Changes to a minibinder against a BFN domain-containing protein

The target is a BFN domain-containing protein, or possibly one domain of it: MQASIDAVRVAGTPEGPVPVVVLAVEGESDVVPIFIGFSEATSIARGLEAEDIGRPLTHDLLLDVMEELGSRIDRIVVTGIEERDDGQGGTYIADIHLQTPRGETIIDARPSDSLALAARTNAAIEITEDVFEDSRDDSEKFDELEDIRNVSGEL

The starting binder, which is the first working design: SRRFLWDLADEVFDRLEARAGEPPTFEDFLAEVQREAAERHGVGPDLAQPYAAVYYSIWLKHR

The two are predicted to dock like this:
């Protein structure tokens, strides 16, 4: 399923910020929220707006290295849930589809890193139907949250 | 779908508020949401935590 980064938002709590990246899904009214760390959320927001919300240079450097090696990201896919050893649910995984001088290759990555790279490129963002059905939610609650640009600028 | 976590958070918040006569602290709210998510839905604390956080954050904004 085709997706896009709709927003990067933060839930403010007495114990600290809880960031979320909200994916819009083509043809669907429901969204997919992915909860991530604050530095990862800042990197995604920086990639989307070309604004310096923080200093996560790692994703910029990674793209520079990839370009010097003649490679590009074609798409990222949020593909499933990796089972925990204790059987108590899982965490989402992503695949980065690269075009290299020697052909196509796929690299396993965290959704946060894959989305940070996709935000800086024209790479397609996809999610599988299984991920959508597992994680789909109403957009309204997430629309109430602060944009991360407001939180990081005020800290 | 993760919608059941919103219904759970709402139920827990109302019950804790009624019991204490005042809104719960985030610490007490989170602990109870995580406990009931595990017991009633087989959902681990790491999955439940961000939903409790979003719920409480919205409540703080509108109180």
């Amino acid at each position: 399923m085709q997706a896009s980064i709709d927003a990067v938002r933060v839930a403010g709590t007495p114990e600290g910020p809880v960031p979320v990246v909200v994916l819009a899904v083509e043809g669907e009214s429901d969204v997919v929220p992915i909860f991530i760390g604050f530095s990862e959320a800042t990197s995604i927001a920086r990639g989307l707006e070309a604004e310096d919300i923080g200093r996560p240079l790692t994703h910029d450097l990674l793209l520079d290295v990839m370009e010097e090696l003649g490679s590009r990201i074609d798409r990222i896919v949020v593909t499933g849930i990796e089972e925990r050893d204790d059987g108590q649910g899982g965490t989402y995984i992503a695949d980065i589809h690269l075009q290299t001088p020697r052909g196509e290759t796929i690299i396993d990555a965290r959704p946060s890193d894959s989305l940070a790279l996709a935000a800086r490129t024209n790479a397609a963002i996809e999610i599988t139907e299984d991920v959508f059905e597992d994680s789909r939610d109403d957009s309204e609650k997430f629309d109430e949250l602060e944009d991360i640009r407001n939180v990081s600028g005020e800290l | 779908s993760r919608r059941f976590l919103w219904d759970l958070a709402d139920e827990v918040f109302d019950r804790l508020e009624a019991r204490a006569g005042e809104p719960p602290t985030f610490e007490d709210f989170l602990a109870e949401v995580q406990r009931e998510a595990a017991e009633r839905h087989g959902v681990g604390p790491d999955l439940a935590q961000p939903y409790a956080a979003v719920y409480y954050s919205i409540w703080l904004k509108h109180r």

All structures and effects on binding described here are computed by a prediction model, and none is measured in a laboratory.

Design 1. What do the binder changes F26E, E27D, P50L and S57N do together?

Result: They are predicted to be strongly deleterious and are dropped. Originally, binder F26 rests on the target's T13–E15 loop, P50 meets target F35, and S57 hydrogen-bonds to the backbone of target G12. The variant cannot be placed reliably, so its contacts are unknown.

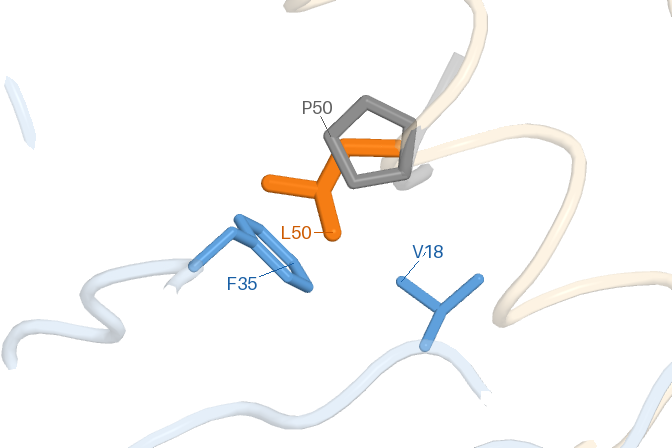
P50L laid onto the earlier pose near target V18 and F35, with the old side chain gray, the new one orange and target residues blue. Throughout, dashed lines are the polar contacts of just the one model drawn; only those that persist from model to model count as bonds in the text.

Design 2. How do F26I, E27W, L30V and V54L fare?

Result: Predicted binding is far weaker, so the start stays. Binder W27 gains a hydrogen bond to target E15, and L54 reaches target F142. However, binder positions 26 and 56 lose target P14, and A53 loses target V18. These nonpolar contacts may matter more than the gains.

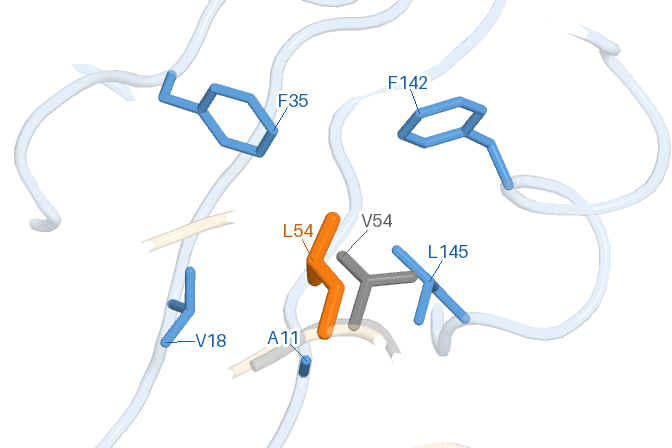
V54L among target A11, V18, F35, F142 and L145.

Design 3. What follows from A53V alone, in helix 3?

Result: The design is far inferior by the score and is set aside. Both alanine and valine touch target V18, so the contacts do not explain the loss. Possibly a branched side chain is too bulky here.

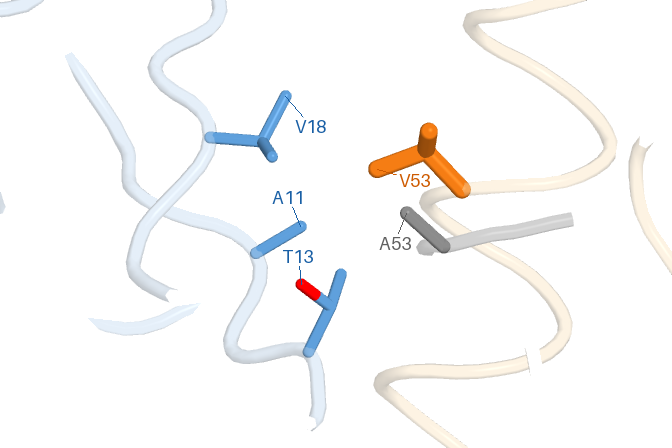
A53V beside target A11, T13 and V18.

Design 4. Does E17R, a charge reversal in helix 1, matter?

Result: It is predicted to be neutral and is not kept. Neither side chain makes lasting contact with the target.

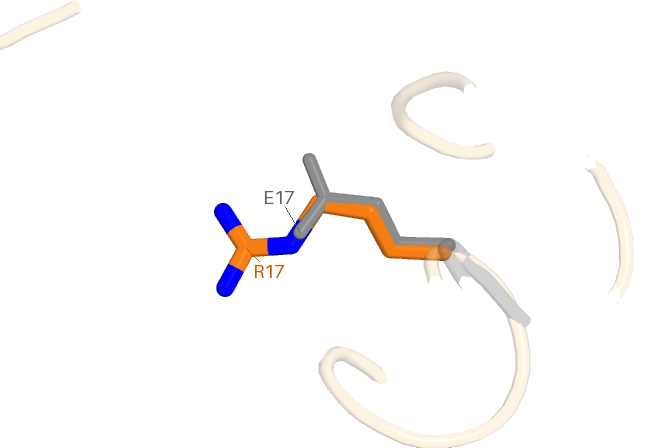
E17R, with no target residue near enough to draw.

Design 5. What about E27Y, in helix 2?

Result: Predicted binding is about the same, and E27 stays. Tyrosine, like glutamate, only grazes target E15. Elsewhere, binder R3 loses its salt bridge to target D138 at no evident cost.

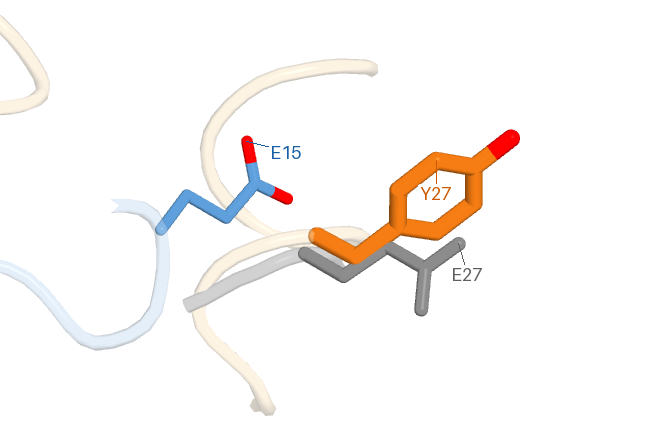
E27Y near target E15.

Design 6. How do E32R, V33F, Y56W and L60E fare?

Result: They are predicted to be beneficial, and all enter the working design. Binder W56 lies against target P14 as tyrosine did, perhaps giving the proline a broader aromatic face. Position 60 remains marginal, near target G12, while 32 and 33 in helix 2 make no stable contact. No single change can be credited.

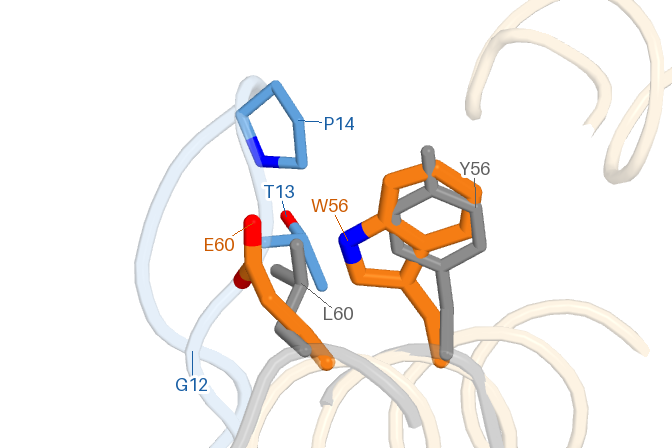
Y56W and L60E beside target G12, T13 and P14.

Design 7. What does P50G do in helix 3?

Result: The design is more likely to bind, by the model, and becomes the working design. Proline sat against target F35, whereas glycine only brushes it and target V18. Binder L47 now meets target F35, Y51 hydrogen-bonds to target D137, and V54 reaches target F142. Removing the ring may let the helix settle better. Similar gains appear in design 2, but here the contacts with target P14 and V18 survive.

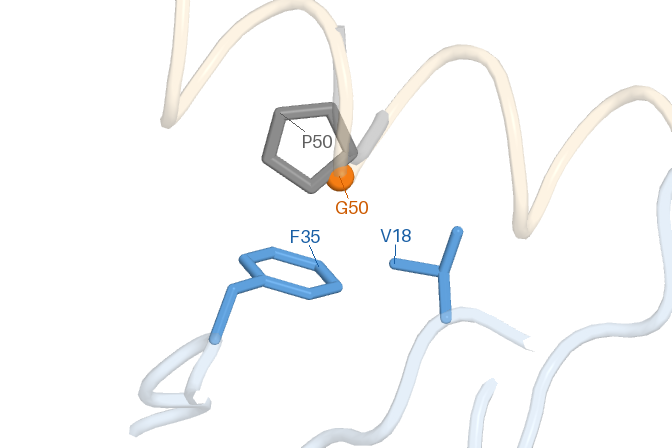
P50G near target V18 and F35.

Design 8. Does E27S make a difference?

Result: It is predicted to be neutral and is not adopted. Serine also just skims target E15, suggesting that the charge at binder position 27 matters little.

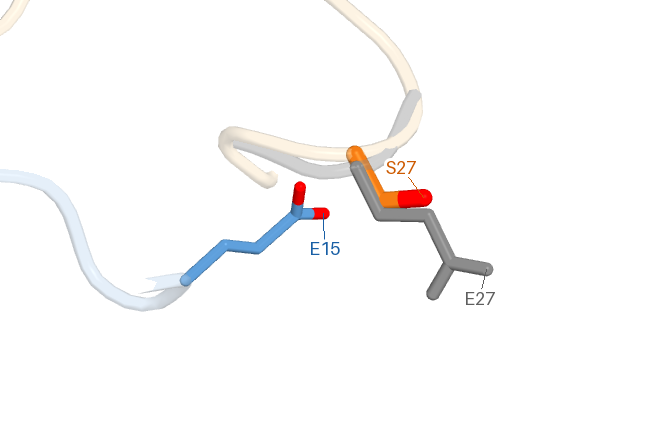
E27S near target E15.

Design 9. What happens with R2M, R3K, F26R and E27W?

Result: Predicted binding is much weaker, and none is kept. Binder K3 preserves the salt bridges to target D30 and D138, but uncharged M2 loses the bonds to target Y92 and D134. Position 26 lets go of target E15, and binder W6 parts from target D137 and F142.

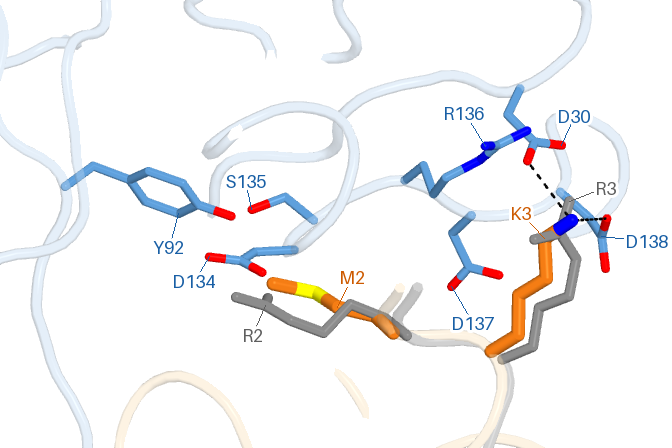
R2M and R3K with target D30, Y92 and D134 through D138.

Design 10. What is the effect of G44S, in the loop before helix 3?

Result: The design is level by the score, and G44 stays. Serine turns a glancing contact with target G89 into a closer one, with no apparent benefit.

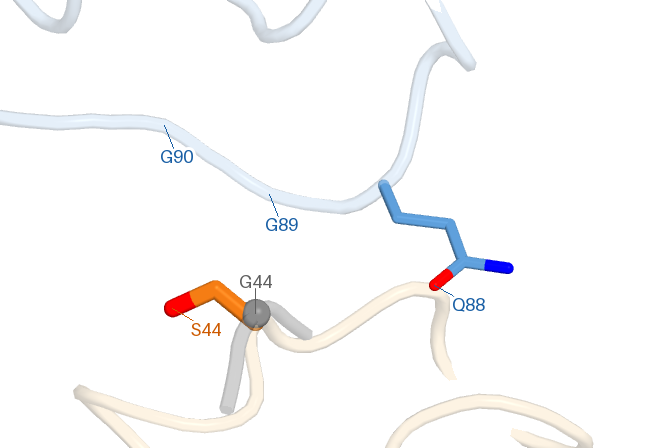
G44S beside target Q88, G89 and G90.

Design 11. How do R3E, G44A, Y51F and I58L compare with the working design?

Result: They are predicted to be strongly deleterious and are discarded. Binder position 3 loses its salt bridges to target D30 and D138, which probably repel glutamate. F51 keeps target F35 but lacks the hydroxyl that bonded to target D137, and L58 keeps target K141 but loses E144.

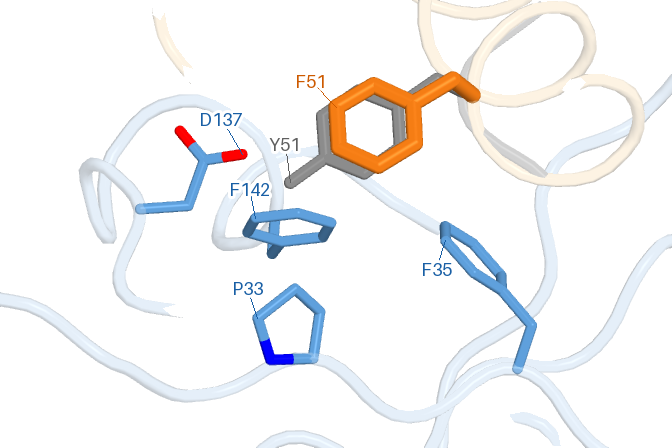
Y51F among target P33, F35, D137 and F142.

Design 12. What does G44N do?

Result: Predicted binding is essentially unchanged, so glycine remains. Asparagine adds a hydrogen bond to the backbone of target G90, which may merely replace one to water.

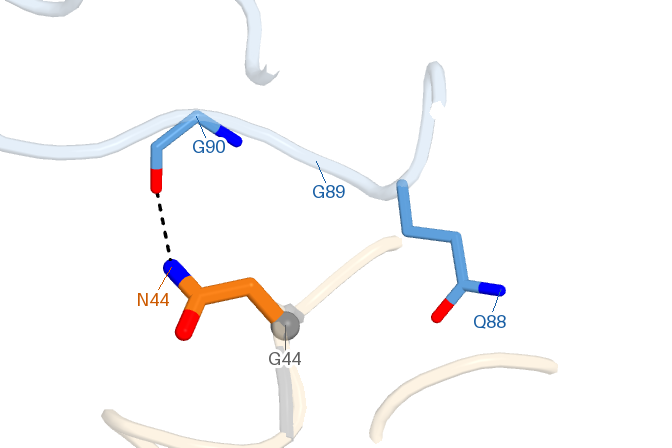
G44N beside target Q88, G89 and G90.

Design 13. What comes of E27P, V43W, V54A and W56R?

Result: The design is much less likely to bind, by the model, and is dropped. The small binder A54 holds target L145 but no longer reaches F35 or F142, and R56 leaves target P14. The binder shifts, and its R2 loses the salt bridge to target D134. Lost hydrophobic contact is a plausible cause, though proline could also disturb helix 2.

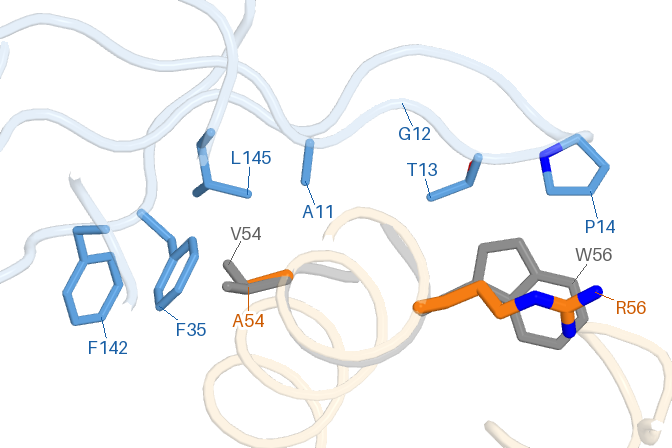
V54A and W56R with target residues including P14, F35, F142 and L145.

Design 14. How do S1Y, W6I, V54I and S57Y fare?

Result: The design is far inferior by the score and is not kept. The model finds no dependable placement for it. In the working design, binder W6 lies on target D137, K141 and F142, and S57 fits against target A11 and G12. Shrinking the former or enlarging the latter could spoil the fit, but neither change is isolated.

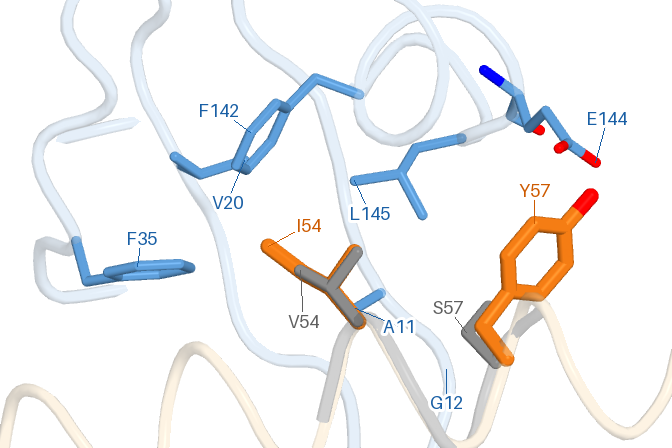
V54I and S57Y laid onto the earlier pose, near target A11, G12, F35, F142 and L145.

Design 15. What do S1A, R2E, F26L and K61E do?

Result: Predicted binding is far weaker, and the working design stands. Binder positions 1 and 2 lose their backbone hydrogen bonds to target E133, D134 and R136, along with the salt bridge to D134. L26 misses target P14, and binder positions 61 and 62 stop bonding to target E144. Both new glutamates sit near target acids, so repulsion may contribute.

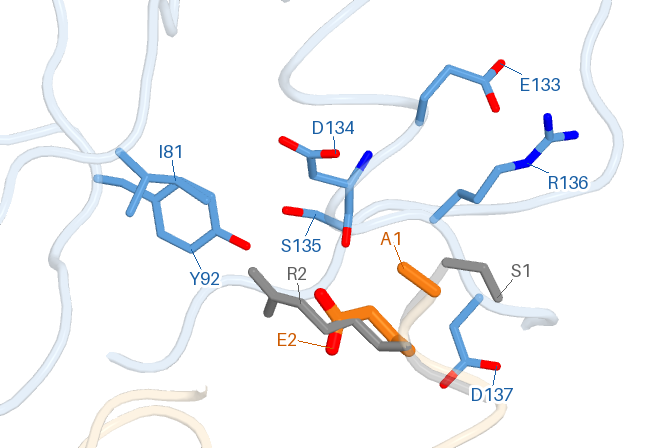
R2E and S1A with target I81, Y92 and E133 through D137.

Design 16. What about R3Q, F26W, L47H and A53L?

Result: The set is predicted to be highly deleterious and is dropped. No trustworthy complex emerges, so any explanation is tentative. Binder Q3 lacks the charge that paired with target D30 and D138, and L53 adds bulk by target V18, where valine is already unfavorable.

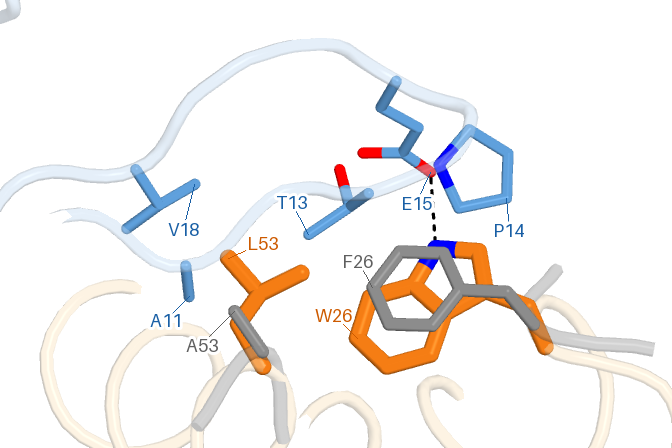
A53L and F26W with target A11, T13, P14, E15 and V18.

Design 17. How do R2I, R3H, F26R and G44T compare?

Result: The design is far less likely to bind, by the model, and is set aside. Binder positions 2 and 3 lose their salt bridges, and W6 separates from target D137 and F142. Hydrogen bonds from H3 to target D138 and K141, and a salt bridge from R26 to target E15, apparently do not compensate.

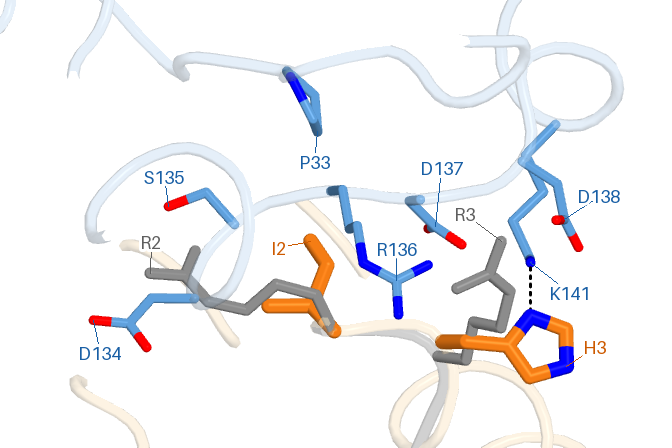
R2I and R3H with target P33, D134 through D138, and K141.

Design 18. What follows from F29L, G50P, W56Y and K61R?

Result: Predicted binding is weaker, and none is retained. Binder R61 adds a salt bridge to target E146, and Y56 still meets target P14. With proline back on target F35, binder L47 loses that ring and Y51 loses its bond to target D137. This mirrors design 7 and suggests that G50P contributes to the loss.

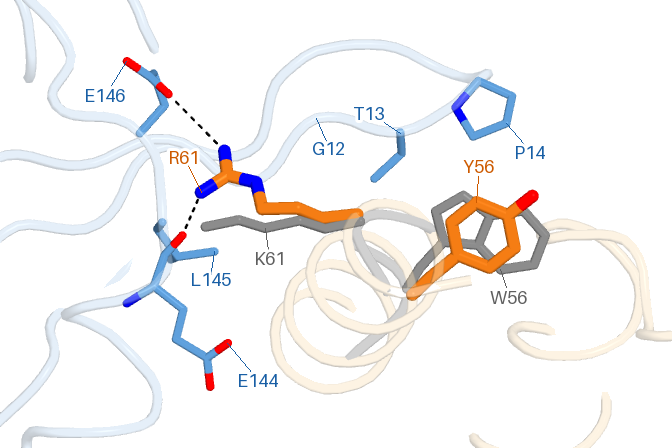
K61R and W56Y near target G12 through P14 and E144 through E146.

Design 19. Does the loop change G42H matter?

Result: It is predicted to be neutral and is not kept. Glycine has no lasting contact, while histidine's backbone hydrogen-bonds to that of target G89. As at binder position 44, touching this target loop seems to add little.

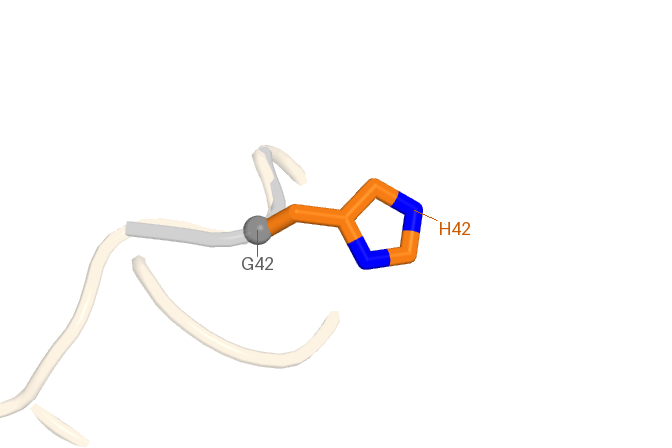
G42H, with no target residue drawn.

The best overall is design 7, which carries E32R, V33F, P50G, Y56W and L60E. Its predicted binding is far stronger than the start's, and its interface is modelled with confidence.

Its sequence: SRRFLWDLADEVFDRLEARAGEPPTFEDFLARFQREAAERHGVGPDLAQGYAAVYWSIWEKHR

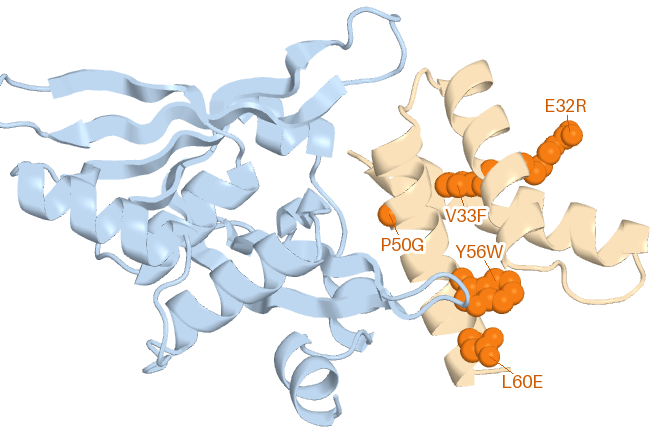
The final complex, with the target pale blue, the binder pale orange and side chains that differ from the start as orange spheres.

The predictions favor arginines at binder positions 2 and 3, facing target D134, D30 and D138, with the binder's first residues paired to the target backbone. They favor aromatic rings at 26 and 56 against target P14, and tryptophan at 6 against target D137, K141 and F142. Along helix 3, binder L47, Y51 and V54 supply hydrophobic contact around target F35, a small polar S57 bonds to target G12, and I58, K61 and H62 engage target E144. Most of this is inferred from grouped changes.

The clearest evidence, from single changes, favors small residues near target V18 and F35: glycine over proline at binder position 50, and alanine over valine at 53. The single changes at 17, 27, 42 and 44 make little difference. The predictions argue against bulk at 53 and, less certainly, against larger residues at 57, acids at 2, 3 or 61, and replacing binder F26 or V54.